# An antibody Fv against a DUF1844 protein

The target is a DUF1844 domain-containing protein from Actinomycetota. Its modelled binding site is almost entirely helical and mixes hydrophobic, polar and charged side chains.

Target sequence: MSDDFLGDELDGSGHADGDSTALSEAQAALDDARRRIAEAPAQVVVVNHVMGLYELAAIHLSSTPPKLTEASLAIDAMAAIVERLGERLGEHTETMRDALGNIQMVFVALQSKQG

Starting Fv: VH: EVQLVESGGGLVQPGGSLRLSCAASGFLFQLFKMNWVRQAPGKGLEWVGEIKTTHSGFTTHYAESVKGRFTISRDDSKNSLYLQMNSLKTEDTAVYYCARQRLVLKSGGGYAQTVDPWGQGTTVTVSS VL: DIVMTQTPLSLSVTPGQPASISCKSSQSLYDDLFGTLLNWVLQKPGQSPQRLIYEVSNRASGVPDRFSGSGSGTDFTLKISRVEAEDVGVYYCMQLYSLITFGQGTKLEIK

Folding the sequences together gives this model.
């Protein structure tokens, strides 16, 4: 089990194409997603949302040039959640704290280059 | 684009030392855990070790077969990963790859883990 | 250490015919945050390894839909519905649950 691999970029997302078959498949996918959320512990669902904020920050930091204002909003939102909830993130607490610290360090490094 | 390039391989005698480098480009290197993987001639892939990010203190883990002899380090300012190999044995003969470990968003939500890219490899031969 | 066992170790297939590769882990690879931490990697002749399948069944970008992965718990399968010449190489299952370990590899050849 890896503790600090959250410094990742998104790759390969797909979306429905809009025909009647695609609409039926999209509805089935939405029903499945609702079921998974209802069956999952809230802690795990919240951690997935925090990971989404991390990914948003990483995307903006990876832009050419880096979009520091956009990234800082995502980082601040992530920090607010991680710091407020603390140990309520359970077994994922240290992973989320490590991810937050890492993305904050990268932000500072990129900010200093823009000088 | 996203690229890893290994270097530093060569011929070395048993008991000798060698240092491998892996140069990263096209991505924010400091965000990612990195791995070394090797492949002996005619054999399969064998994980060598990992190094975590700066915030995680550059924590390392090693396969039992190399523990105490190999050291992984990284220099985020140079986008570089290193493998210091000491007390080399003939069974360390292999092609050595570096590889990035990362998250990927699944269709339907949630995150999975994967390993990409891989470098082209650098050959280490340990022979008398 | 988690042991990954692949079968068969070698496979010779007539073009257009299906292929199936089994991978068994010595323990569950399921993680409540990241799902089942099982990947498939392909190494074509003379090339470095490349990502094929992540989290059991998700094809990496650029991987044709004739490749499919399935399984749960400790038993996993990679299938190629119609083998083509470009599919030759060695296929590895790889677990990411605790460090990284690989199966022995399955060499796919065209007959």
């Amino acid at each position: 089990m890896s503790d600090d691999f959250l410094g990742d970029e998104l790759d390969g997302s797909g979306h429905a194409d809009g025909d009647s078959t695609a609409l039926s498949e999209a509805q089935a996918a939405l029903d499945d997603a609702r079921r998974r959320i209802a069956e999952a512990p809230a802690q795990v669902v919240v951690v997935n949302h925090v990971m989404g904020l991390y990914e948003l920050a990483a995307i903006h930091l990876s832009s050419t040039p880096p979009k520091l204002t956009e990234a800082s909003l995502a980082i601040d939102a992530m920090a607010a959640i991680v710091e407020r909830l603390g140990e309520r993130l359970g077994e994922h607490t240290e992973t989320m704290r490590d991810a937050l610290g890492n993305i904050q360090m990268v932000f500072v490094a990129l900010q200093s280059k823009q000088g | 684009e996203v690229q890893l390039v290994e270097s530093g391989g060569g011929l070395v005698q048993p008991g000798g030392s060698l240092r491998l480098s892996c140069a990263a480009s096209g991505f924010l290197f400091q965000l990612f855990k990195m791995n070394w993987v090797r492949q002996a001639p005619g054999k399969g892939l064998e994980w060598v070790g990992e190094i975590k990010t700066t915030h995680s203190g550059f924590t390392t883990h090693y396969a039992e077969s190399v523990k105490g002899r190999f050291t992984i380090s990284r220099d985020d300012s140079k986008n570089s990963l290193y493998l210091q190999m000491n007390s080399l044995k003939t069974e360390d003969t292999a092609v050595y790859y570096c590889a990035r470990q990362r998250l990927v968003l699944k269709s339907g939500g949630g995150y999975a883990q994967t390993v990409d890219p891989w470098g082209q490899g650098t050959t280490v031969t340990v022979s008398s | 250490d988690i042991v990954m066992t692949q079968t068969p170790l070698s496979l010779s297939v007539t073009p257009g015919q299906p292929a199936s590769i089994s991978c068994k882990s010595s323990q569950s690879l399921y993680d409540d945050l990241f799902g089942t931490l099982l990947n498939w990697v392909l190494q074509k002749p003379g090339q470095s390894p490349q990502r094929l399948i992540y989290e059991v069944s998700n094809r990496a970008s650029g991987v044709p839909d004739r490749f499919s992965g399935s399984g749960s718990g400790t038993d996993f399968t990679l299938k190629i519905s119609r083998v083509e010449a470009e599919d030759v190489g060695v296929y590895y299952c790889m677990q990411l649950y605790s460090l990284i370990t690989f199966g022995q590899g399955t060499k796919l050849e065209i007959k």

Every structure here is computed, and every verdict on binding comes from a prediction about the interface, not from a measurement. Binder residues are marked VH or VL and numbered sequentially along each chain, not by an antibody scheme. Each mutant is made from the best design so far and compared with it, and only improvements are carried forward.

## CDR-H3 and the other loops

Q: Is a gain, a loss or no change predicted from VH Phe27→Ser with VH Leu103→His?

A: A large loss. VH Phe27 has no consistent target contact, and VH Leu103 only grazes target Met51. The mutant cannot be placed reliably on the target, so contacts offer little explanation. Either hydrophobic residue may help shape its loop, but their effects cannot be separated.

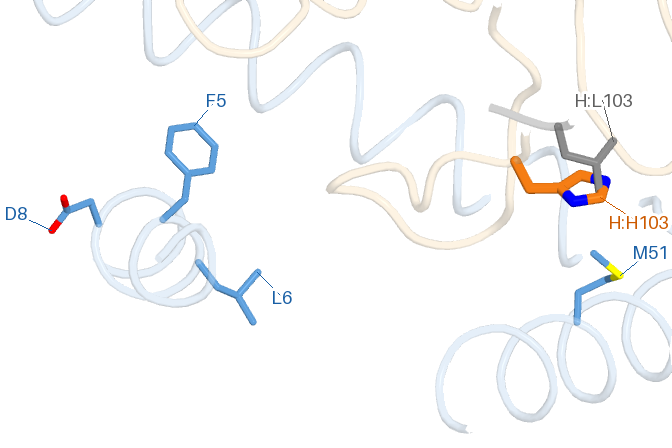
VH Leu103→His, with the old side chain gray, the new one orange, and target Phe5, Leu6, Asp8 and Met51 blue. The close-ups each come from a single predicted structure, whose polar contacts are dashed; only those that persist from model to model count as bonds in the text.

Q: Would VH Arg102→Leu with VL Leu33→Ala tighten or loosen the modelled grip on the target?

A: Loosen it. VL Leu33 rests against target Val47, Met51 and His92, whereas VH Arg102 merely brushes target Phe5. No dependable complex emerges for the mutant. Alanine may be too short to cover that largely hydrophobic patch, although the VH mutation could contribute.

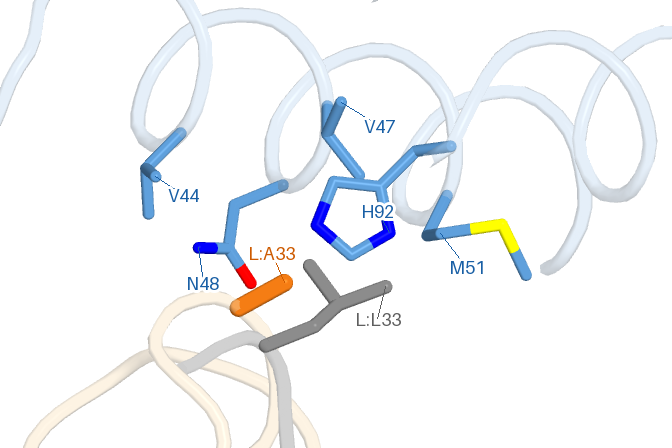
VL Leu33→Ala, shown with target Val47, Met51 and His92.

Q: Does VH Arg102→His leave the predicted affinity intact?

A: Yes, it is about the same. The marginal contact with target Phe5 disappears and the binder shifts, suggesting that this arginine adds little to the interface. With nothing gained, it stays.

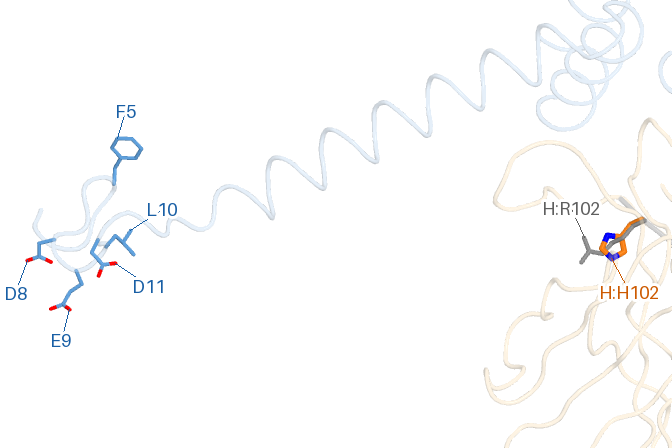
VH Arg102→His, shown with target Phe5, Asp8, Glu9 and Asp11.

Q: The mutant with VH Thr54→Gln and VH Tyr111→Trp binds about as well as the best design so far. True or false?

A: False; it is predicted to bind better. VH Tyr111 touches only target Met51. Tryptophan keeps that contact, extends over target Asn48, Gly52 and Glu55, and hydrogen-bonds to the Asn48 backbone. VH Gln54 meets target Met105, as threonine does, and a shift in the binder brings VH Leu28 against target Val106.

The broad indole ring, with its NH donor, plausibly explains the gain, but neither mutation is tested alone. Both are carried forward.

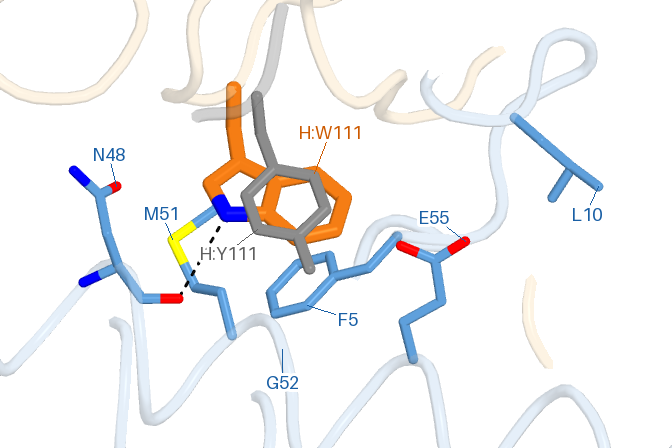
VH Tyr111→Trp, shown with target Asn48, Met51, Gly52 and Glu55.

## CDR-L1 and the surface around target His92

Q: How would binding shift if the binder took on VH Leu103→Trp and VL Leu33→Trp?

A: It is predicted to weaken sharply. Both leucines now lie against target Met51, and VL Leu33 also meets target Val47 and His92. The mutant finds no convincing placement. Two bulky rings may overcrowd this patch, though either could be responsible alone.

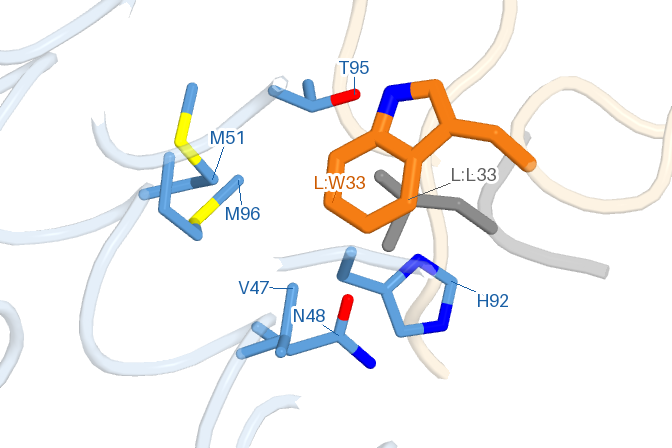
VL Leu33→Trp, shown with target Val47, Met51, His92 and Met96.

Q: Does VL Leu33→Phe favour or disfavour binding?

A: It disfavours binding in the prediction. Phenylalanine retains target Val47, Met51 and His92 and adds Met96, but the binder moves and VL Asp32 loses its hydrogen bond to target His92. The ring seems to fit only by disturbing its surroundings, so touching more residues need not help.

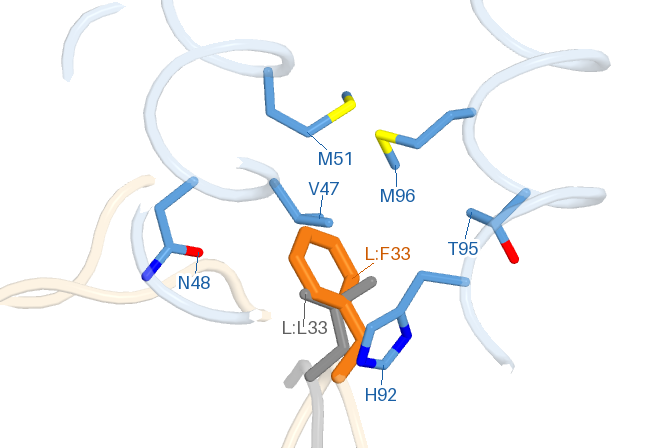
VL Leu33→Phe, shown with target Val47, Met51, His92 and Met96.

Q: Gain, loss or no change from VL Asp32→Ser?

A: A predicted gain. Aspartate hydrogen-bonds to target His92 but puts its negative charge near target Glu91. Neutral serine hydrogen-bonds to Glu91 instead, probably replacing repulsion with attraction. As the binder resettles, VH Leu103 reaches target Tyr54 and VL Leu33 leaves target Met51. The serine is carried forward.

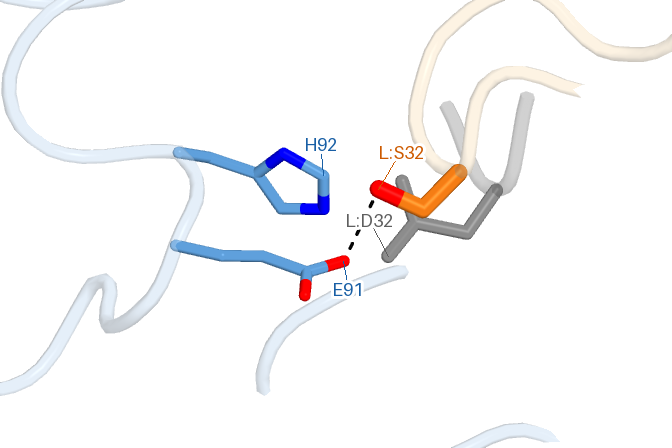
VL Asp32→Ser, shown with target Glu91 and His92.

## CDR-H1, CDR-H2 and CDR-L1 along the helices

Q: Would VH Leu28→Tyr tighten or loosen the predicted grip?

A: Loosen it greatly. Leucine nestles among target Leu61, Ser62, Val106 and Leu110. With tyrosine, the binder's position becomes uncertain. A longer, rigid side chain with a polar tip probably fits this mostly aliphatic patch poorly.

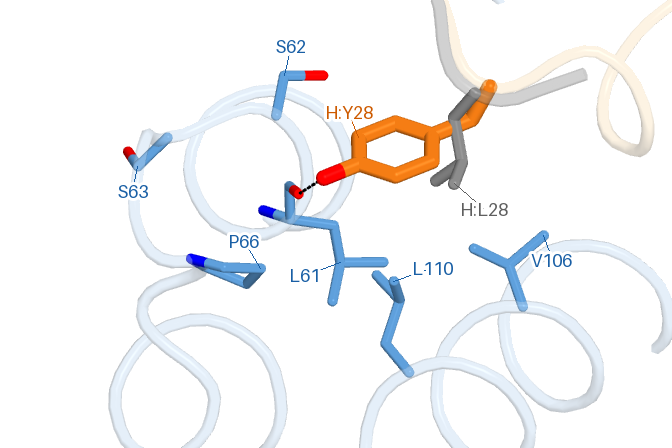
VH Leu28→Tyr, shown with target Leu61, Ser62, Val106 and Leu110.

Q: Does affinity survive VH Thr53→Gln intact?

A: Yes, it is predicted to stay about level. Both side chains lie against target Asn102, but only threonine hydrogen-bonds to it. VH Leu31 also loses touch with target Ile103. Neither interaction appears essential, and the design keeps threonine.

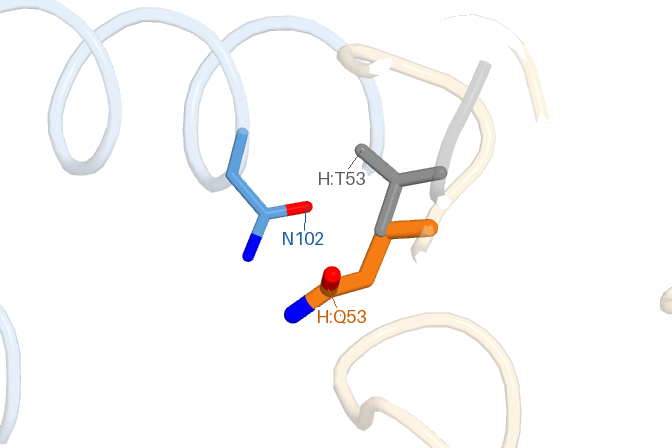
VH Thr53→Gln, shown with target Asn102.

Q: The mutant with VL Ser32→Gly and VL Leu33→Asp binds about as well as the best design so far. True or false?

A: False; its computed binding is far worse. Glycine gives up the hydrogen bond to target Glu91. VL Leu33 contacts target Val47 and Thr95, whereas aspartate leaves Val47 and hydrogen-bonds to target His92 and Thr95. The binder shifts, bringing VL Phe34 onto target Thr95 but parting VH Trp111 from target Asn48 and VH Leu103 from target Tyr54.

The new polar bonds apparently cannot repay these losses, though the cost cannot be assigned to either mutation.

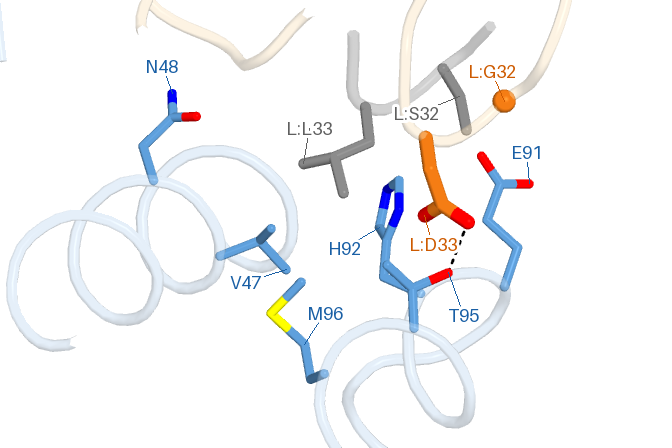
VL Ser32→Gly and VL Leu33→Asp, shown with target Val47, Glu91, His92 and Thr95.

Q: How would binding respond to VH His55→Asn with VL Leu33→Gly?

A: It is expected to weaken severely. VH His55 lies across target Asp98, Gly101 and Asn102, while VL Leu33 covers target Val47 and Thr95. The mutant yields no trustworthy arrangement. Shrinking both side chains probably removes packing at separate patches, in unknown proportions.

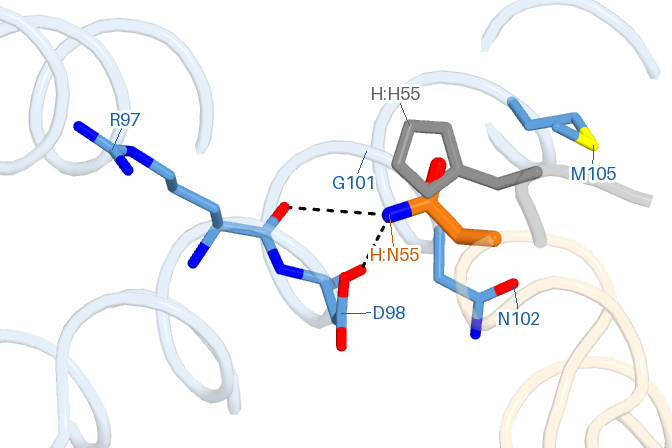
VH His55→Asn, shown with target Asp98, Gly101 and Asn102.

Q: Is VH Gln54→Leu favourable or unfavourable for binding?

A: Strongly unfavourable, by prediction. Both residues contact target Met105, and the visible loss is elsewhere, between VH Leu103 and target Tyr54. These contacts do not explain so large a drop. The position may be partly exposed to water and better suited to a polar side chain.

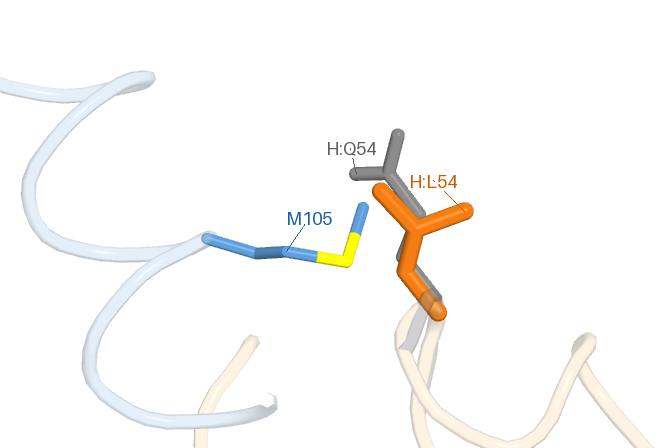
VH Gln54→Leu, shown with target Met105.

## The patches around target Val106 and Val47

Q: Gain, loss or no change from VH Leu28→Ile?

A: A predicted loss. Isoleucine keeps target Leu61 and Ser62 but misses Val106 and Leu110. Elsewhere, VH Leu31 leaves target Ala58, VH Leu103 leaves target Tyr54, and VH Thr53 loses its hydrogen bond to target Asn102. Isoleucine has leucine's size but branches nearer the backbone, so, as with tyrosine, shape seems to matter here.

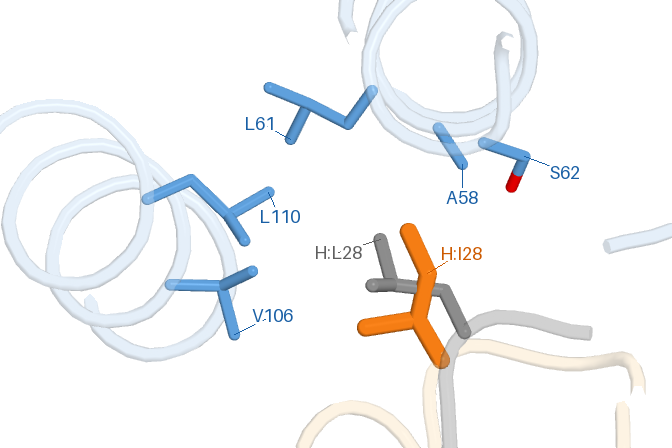
VH Leu28→Ile, shown with target Leu61, Ser62, Val106 and Leu110.

Q: Would VH Leu103→Val with VL Leu33→Ile tighten or loosen the modelled grip?

A: Probably neither. VL Ile33 preserves contact with target Val47 and Thr95 and adds His92. The shorter VH Val103 loses target Tyr54 and only skims Met51. Both positions may tolerate similar aliphatic residues, or opposing effects may cancel. Both leucines stay.

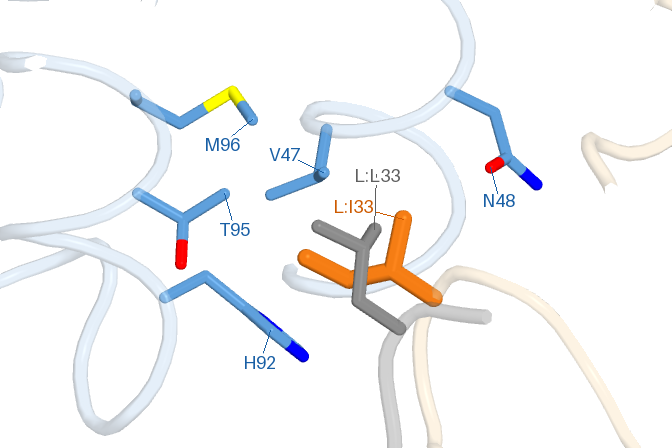
VL Leu33→Ile, shown with target Val47, His92 and Thr95.

Q: Does VH Gln30→Met with VL Phe34→Trp leave affinity unchanged?

A: No, predicted affinity increases. VH Gln30 contacts target Val106, and methionine extends that contact to Ala109. VL Phe34 has no consistent contact in the best design so far, and tryptophan only brushes target Met51 and Thr95. VH Leu31 loses target Ile103.

A flexible hydrophobic side chain plausibly suits the valine and alanine better than an amide does, but neither mutation can take sole credit. Both are kept.

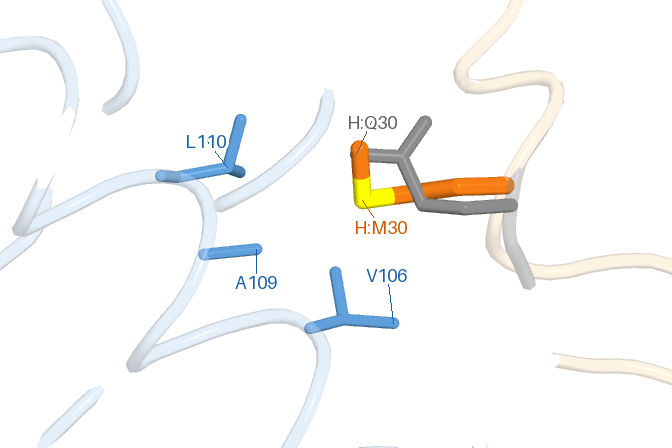
VH Gln30→Met, shown with target Val106, Ala109 and Leu110.

## The whole interface

The best design overall carries VH Gln30→Met, Thr54→Gln and Tyr111→Trp, with VL Asp32→Ser and Phe34→Trp. It is predicted to bind far better than the starting Fv, and its interface is modelled with confidence.

Final Fv: VH: EVQLVESGGGLVQPGGSLRLSCAASGFLFMLFKMNWVRQAPGKGLEWVGEIKTQHSGFTTHYAESVKGRFTISRDDSKNSLYLQMNSLKTEDTAVYYCARQRLVLKSGGGWAQTVDPWGQGTTVTVSS VL: DIVMTQTPLSLSVTPGQPASISCKSSQSLYDSLWGTLLNWVLQKPGQSPQRLIYEVSNRASGVPDRFSGSGSGTDFTLKISRVEAEDVGVYYCMQLYSLITFGQGTKLEIK

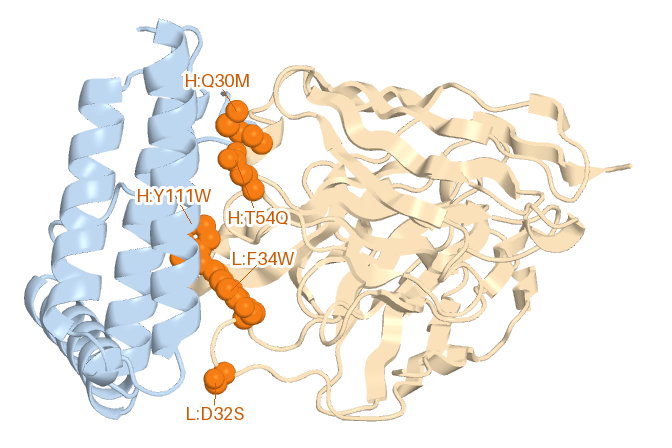
The whole complex, with the target pale blue, the binder pale orange, and side chains that differ from the start as orange spheres.

In CDR-H1, the predictions favour well-fitted hydrophobic side chains: VH Leu28 among target Leu61, Val106 and Leu110, VH Met30 against target Val106 and Ala109, and VH Leu31 on target Ala58. In CDR-H2 they favour polar residues, with VH Thr53, Gln54 and His55 along the target helix from Asp98 to Met105.

Elsewhere they favour a broad aromatic hydrogen-bond donor, VH Trp111, over target Asn48 and Met51; a neutral donor, VL Ser32, beside target Glu91; and a medium aliphatic residue, VL Leu33, against target Val47. Support for VH Met30, VH Trp111 and VL Trp34 comes only from paired mutations.

The predictions argue against tyrosine or isoleucine at VH 28, leucine at VH 54, a negative charge at VL 32 and phenylalanine at VL 33. Less directly, paired mutations also warn against tiny, charged or very bulky residues at VL 33, and against histidine or tryptophan at VH 103.